Scientist: The target is the minor tail subunit, with this sequence: MANLLYPKWKEALLQASANSSLTGTVKVALVDTGTYTYSASHEFLSSLSGVVGTAQTIGTKTYTNGVFDGADVTYTAVTGATVEALVFYIDTGTAGTSRLVAYIDTGVTNLPITPNGGDINLSFNVAGIFAL

The starting antibody Fv, its heavy chain (HC) and light chain (LC) each numbered sequentially, is: VH: QVQLVQSGAEVKKPGASVKVSCKASGYTFTTGLMSWVRQAPGQGLEWMGWISLKSRITSYNQKLQGRVTMTTDTSTSTAYMELRSLRSDDTAVYYCARMKNEDDPGYAYWGQGTLVTVSS VL: DIVMTQSPDSLAVSLGERATINCKSSQSLLFGYNKKDALTWYQQKPGQPPKLLIYWASTRASGVPDRFSGSGSGTDFTLTISSLQAEDVAVYYCQSLYGEDHTFGQGTKLEIK

Colleague: All the structures and binding effects we discuss are predicted by computer rather than measured in a laboratory.

Scientist: What happens with HC K54N and LC G32A?

Colleague: This mutant scores above the starting design and becomes the template. In CDR-H2, Lys54 forms a salt bridge with target Asp91 but sits near target Lys27. Neutral Asn gives up both the attraction and the repulsion. In CDR-L1, Ala32 keeps the backbone hydrogen bond to target Ser46 and adds packing against Ser47. Either substitution could account for the gain.

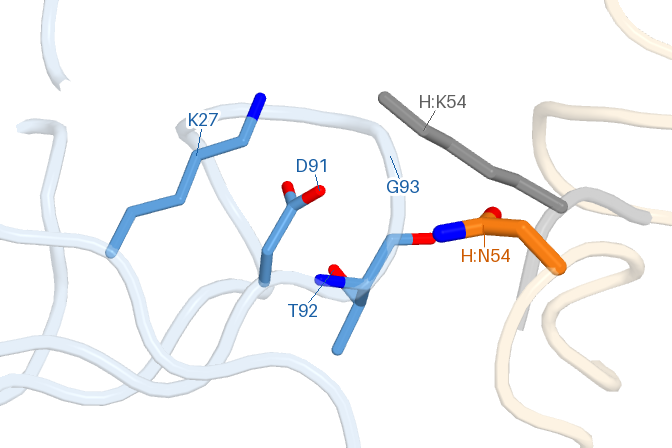
HC K54N beside target Lys27, Asp91, Thr92 and Gly93, with the old side chain gray, the new one orange and the target's residues blue. These views use one predicted model apiece and draw its polar contacts as dashes; only those that persist from model to model count as bonds in the text.

Scientist: And adding HC L33Q with LC Y98A?

Colleague: The pair is superior by the score, so both enter the template. Leu33 in CDR-H1 rests against target Thr94, whereas the Gln amide hydrogen-bonds to target Thr97 and the Thr92 backbone. HC Ser55 also gains bonds to the target backbone at Thr25 and Asp91. In CDR-L3, Ala98 removes a ring that only grazes target Ser46 and Ser47. This mutant cannot separate the two effects.

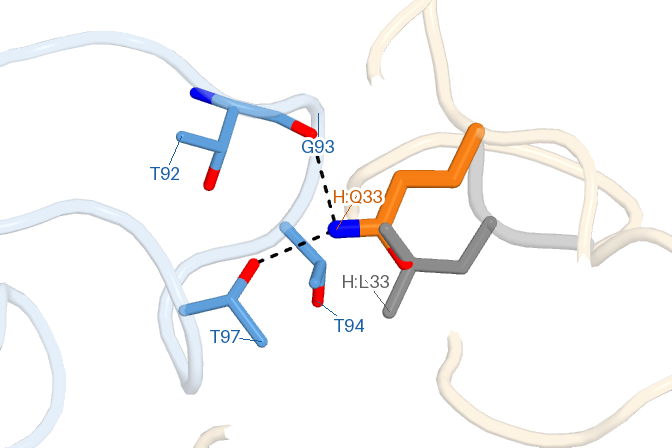
HC L33Q with target Thr92, Gly93, Thr94 and Thr97.

Scientist: How about HC Q33L together with LC F31Y?

Colleague: That scores below the template. Leu cannot make the Gln hydrogen bonds, and those of HC Ser55 disappear too. LC Tyr31 lies against target Ser46, Ala95 and Gly96 just as Phe does, with no new bond for its hydroxyl.

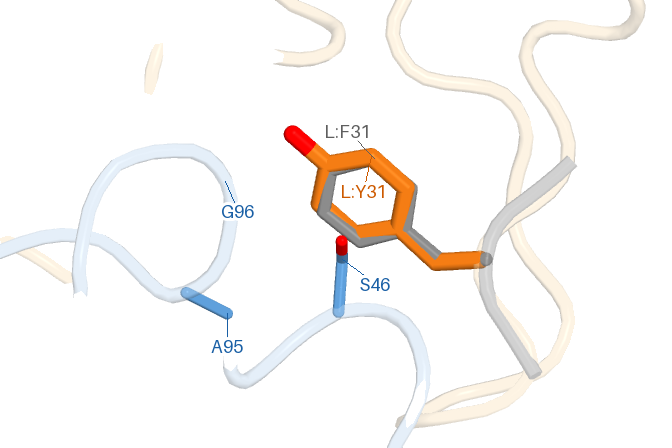
LC F31Y with target Ser46, Ala95 and Gly96.

Scientist: What does HC K100E do?

Colleague: The score is about level, and the template stays. Neither Lys nor Glu at this CDR-H3 position holds a steady contact with the target, which may be why reversing the charge is tolerated.

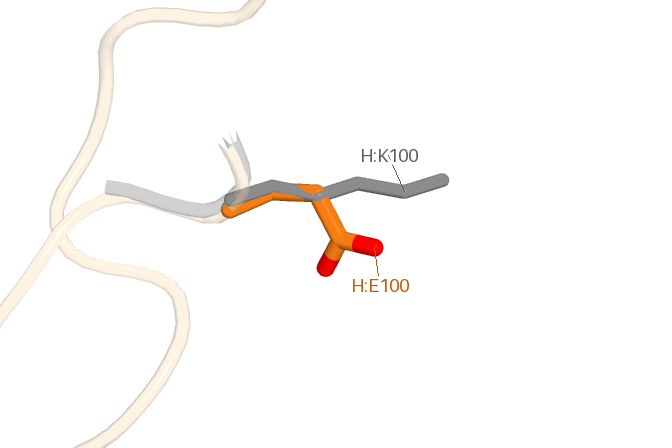
HC K100E, with no target residue near enough to draw.

Scientist: And LC Y33M?

Colleague: It roughly ties with the template and is not kept. Met loses the ring's contact with target Leu45 but retains the backbone bond to Ser46 and the packing on Ser46 and Ala95. A flexible hydrophobic side chain seems an adequate stand-in here.

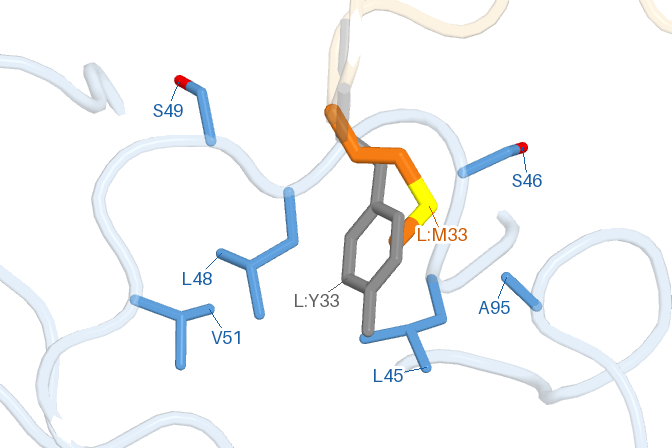
LC Y33M with target Leu45, Ser46, Leu48, Ser49, Val51 and Ala95.

Scientist: What about HC N54H plus LC F31Q?

Colleague: By the score it is far inferior, and it has no reliable predicted pose. In the template, Asn54 hydrogen-bonds to target Thr25 and to both the backbone and side chain of Asp91. A bulkier His may not fit that network, while Gln removes the flat hydrophobic face of LC Phe31. Either or both could be responsible.

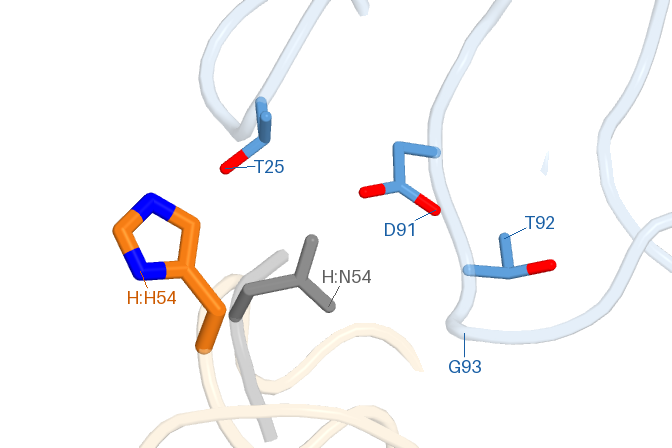
HC N54H laid onto the template's pose, with target Thr25, Asp91, Thr92 and Gly93.

Scientist: How do HC M99T and LC E100Q fare?

Colleague: Together they score below the template. Met99 in CDR-H3 packs against target Thr94, a contact the shorter Thr does not hold. In CDR-L3, Gln100 still bonds to target Asn19, touches Phe44 and gains a bond to the Thr97 backbone. Being neutral, it escapes repulsion from target Glu43 but forfeits the salt bridge to Arg99.

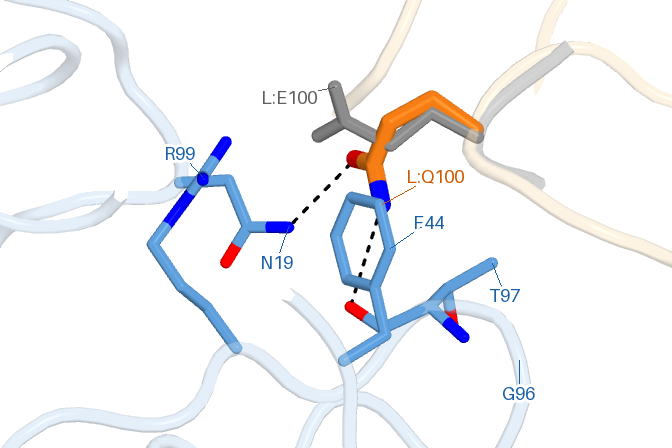
LC E100Q with target Asn19, Phe44, Gly96, Thr97 and Arg99.

Scientist: Suppose HC Q33L is paired with HC M99R?

Colleague: The mutant scores far below the template. Leu33 again trades hydrogen bonds for contact with target Thr94, and Arg99 only brushes that threonine. HC Glu102 gains a bond to it, evidently without compensating. A charged group may be a poor replacement for nonpolar Met in this spot.

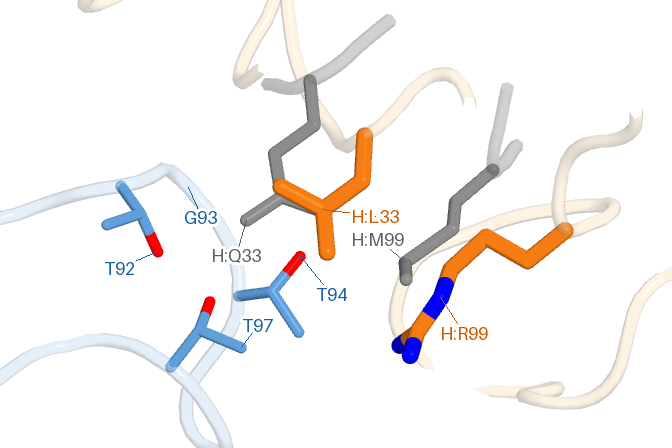
HC Q33L and HC M99R with target Thr92, Gly93, Thr94 and Thr97.

Scientist: And HC S55T with LC E100D?

Colleague: This one is greatly inferior by the score, and the prediction cannot place it with confidence. Both substitutions are chemically conservative, but Thr adds a methyl where Ser55 bonds to the target backbone, and Asp has less reach toward target Asn19 and Arg99. Crowding and lost reach are both plausible causes.

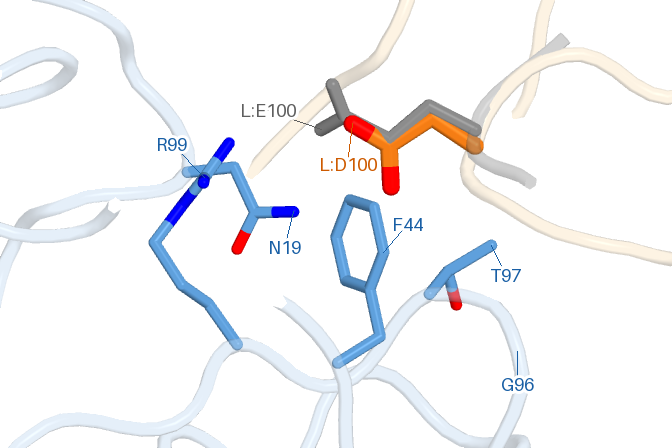
LC E100D laid onto the template's pose, with target Asn19, Phe44, Gly96, Thr97 and Arg99.

Scientist: What does HC Q33L do alone?

Colleague: It scores about the same as the template, which keeps Gln. Leu regains packing on target Thr94, while the hydrogen bonds of HC Gln33 and Ser55 go, so those bonds appear dispensable. That points to LC F31Y and HC M99R as the likelier liabilities in the earlier pairs, and suggests LC Y98A contributes to the earlier gain.

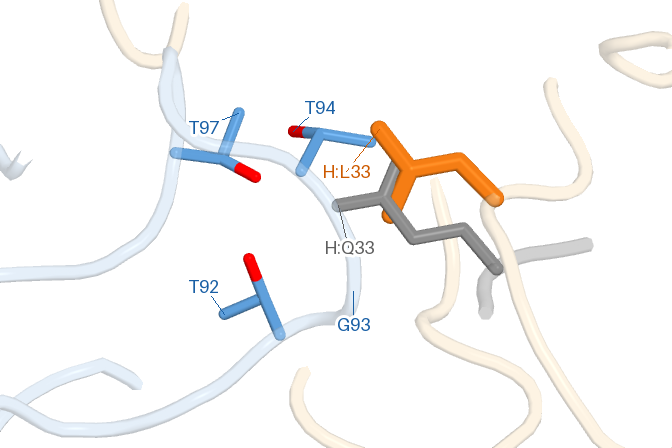
HC Q33L with target Thr92, Gly93, Thr94 and Thr97.

Scientist: What comes of HC G32Y and HC S55D?

Colleague: The score falls far below the template's, with no dependable pose. Gly32 in CDR-H1 just grazes target Thr92 and Gly93, and Tyr demands much more room. Asp55 would put a negative charge near target Asp91. Either might disrupt the fit.

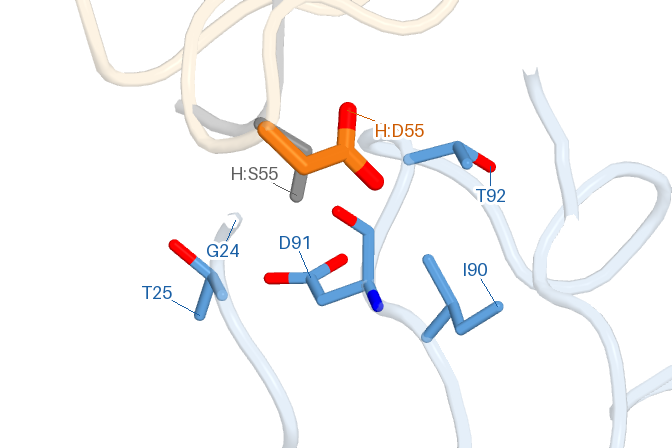
HC S55D laid onto the template's pose, with target Gly24, Thr25, Ile90, Asp91 and Thr92.

Scientist: And LC F31M combined with LC Y33F?

Colleague: That is also far inferior by the score, and its placement is uncertain. In the template, these two CDR-L1 rings both press on target Ser46 and Ala95. Since position 33 tolerates Met, losing the Phe31 ring is the stronger suspect, though neither substitution appears alone.

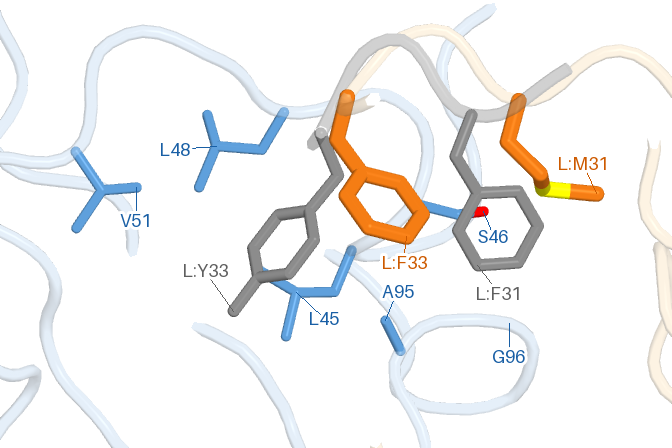
LC Y33F and LC F31M with target Leu45, Ser46, Leu48, Val51, Ala95 and Gly96.

Scientist: How does HC M99S compare?

Colleague: It scores far below the template. The small, polar Ser loses the packing on target Thr94, and this time no other substitution shares the blame. Together with the Thr and Arg mutants, it suggests a need for a long nonpolar side chain, which may also support the antibody's own loops.

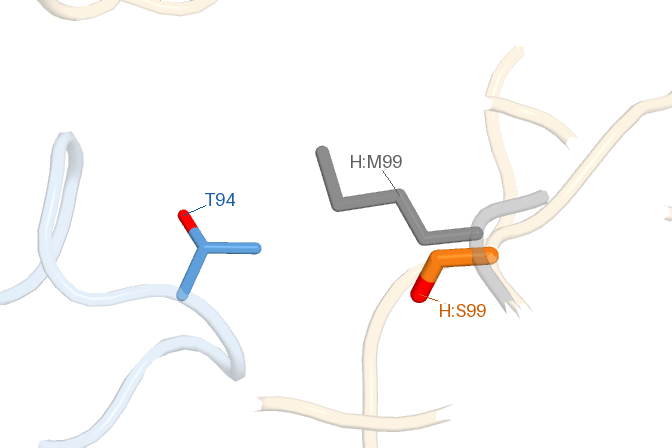
HC M99S with target Thr94.

Scientist: What about HC S55Y?

Colleague: By the score, it is much inferior. Tyr packs against target Thr23 and Gly24, but the Ser bonds to the Thr25 and Asp91 backbone vanish, as does HC Asn54's bond to the Asp91 side chain. Since the Ser bonds can be lost at little cost in HC Q33L, bulk disturbing the loop is the likelier explanation.

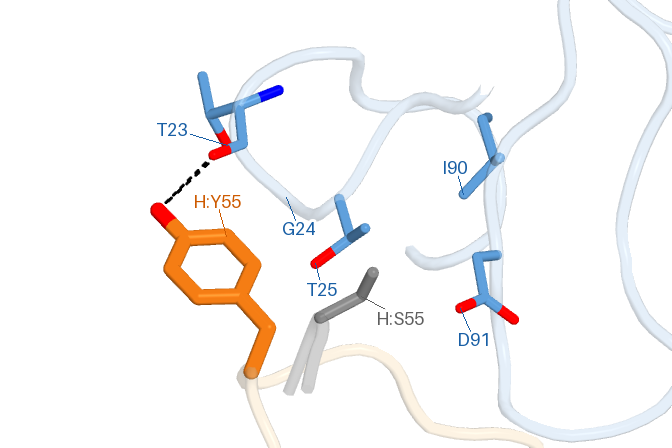
HC S55Y with target Thr23, Gly24, Thr25, Ile90 and Asp91.

Scientist: And HC G32L alongside LC E100Q?

Colleague: The pair scores below the template. Leu32 makes no more than Gly's glancing contact with target Thr92 and Gly93. Gln100 holds on to target Asn19 and Phe44 but again lacks the Arg99 salt bridge. That recurring loss hints that the charge matters, although both Gln mutants carry a second substitution.

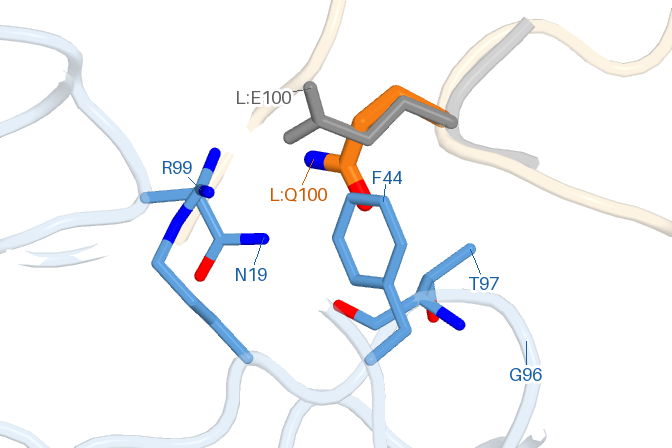
LC E100Q with target Asn19, Phe44, Gly96, Thr97 and Arg99.

Scientist: What happens with HC G32R and LC H102F?

Colleague: The mutant is inferior by the score. Arg32 gains a salt bridge to target Asp91, and Phe102 in CDR-L3 packs on target Thr97, which His hardly reaches. However, LC Glu100 loses its bond to target Asn19. The contacts do not clearly explain the drop.

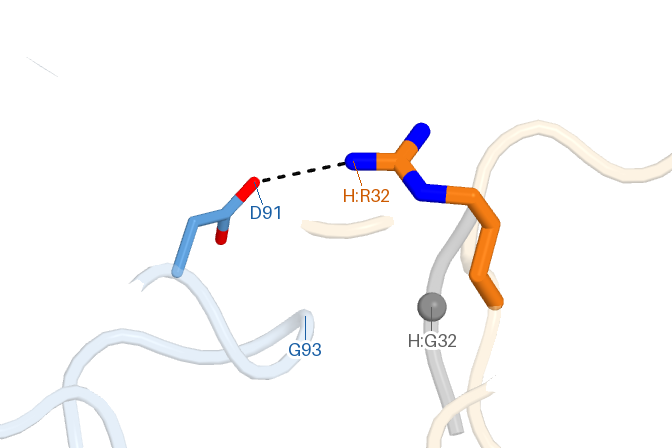
HC G32R with target Asp91 and Gly93.

Scientist: And LC L30Y?

Colleague: It scores above the template and replaces it. Neither Leu nor Tyr at this CDR-L1 position makes steady contact with the target. Nearby LC Tyr33, though, gains a backbone hydrogen bond to target Leu48 and packs against Leu48 and Val51. The new ring may help indirectly, by shaping the loop.

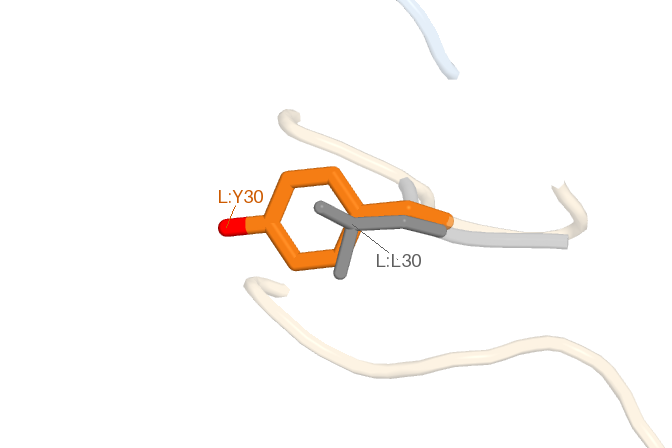
LC L30Y, with no target residue near enough to draw.

Scientist: Which design is best overall?

Colleague: That last mutant, which carries HC L33Q and K54N with LC L30Y, G32A and Y98A. It scores far above the starting design, and its predicted interface is confident. Its sequence is: VH: QVQLVQSGAEVKKPGASVKVSCKASGYTFTTGQMSWVRQAPGQGLEWMGWISLNSRITSYNQKLQGRVTMTTDTSTSTAYMELRSLRSDDTAVYYCARMKNEDDPGYAYWGQGTLVTVSS VL: DIVMTQSPDSLAVSLGERATINCKSSQSLYFAYNKKDALTWYQQKPGQPPKLLIYWASTRASGVPDRFSGSGSGTDFTLTISSLQAEDVAVYYCQSLAGEDHTFGQGTKLEIK

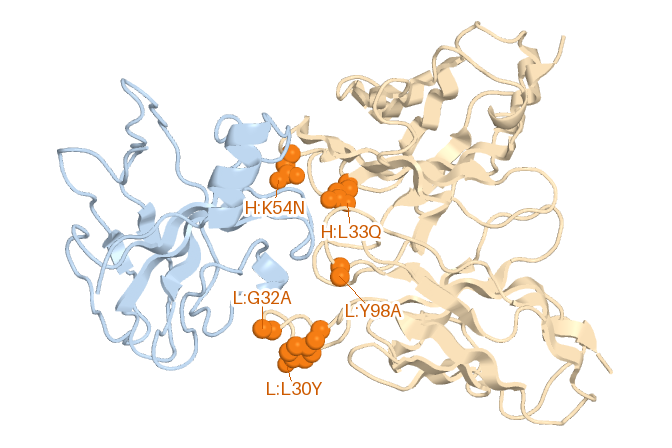
The whole final complex, with the target pale blue, the binder pale orange and the side chains that differ from the start as orange spheres.

Scientist: So what does this target want from a binder?

Colleague: Along the target loop from Asp91 to Thr97, the predictions favor long, nonpolar HC Met99 against Thr94, and compact, neutral hydrogen bonders, HC Asn54 and Ser55, beside Asp91 and Thr25. HC Trp50 and Ile57 pack on target Thr92, and HC position 33 accepts Gln or Leu.

Around target Ser46, they favor LC Phe31, backbone bonds from LC Ala32 and Tyr33, and a sizable hydrophobic side chain at 33, with LC Tyr30 helping indirectly. LC Glu100 appears to have the right length and charge for target Asn19 and Arg99.

The clearest things to avoid are shrinking HC Met99 and putting bulk at HC Ser55. On the weaker evidence of paired substitutions, the predictions also disfavor enlarging HC Gly32 and replacing HC Asn54, LC Phe31 or LC Glu100.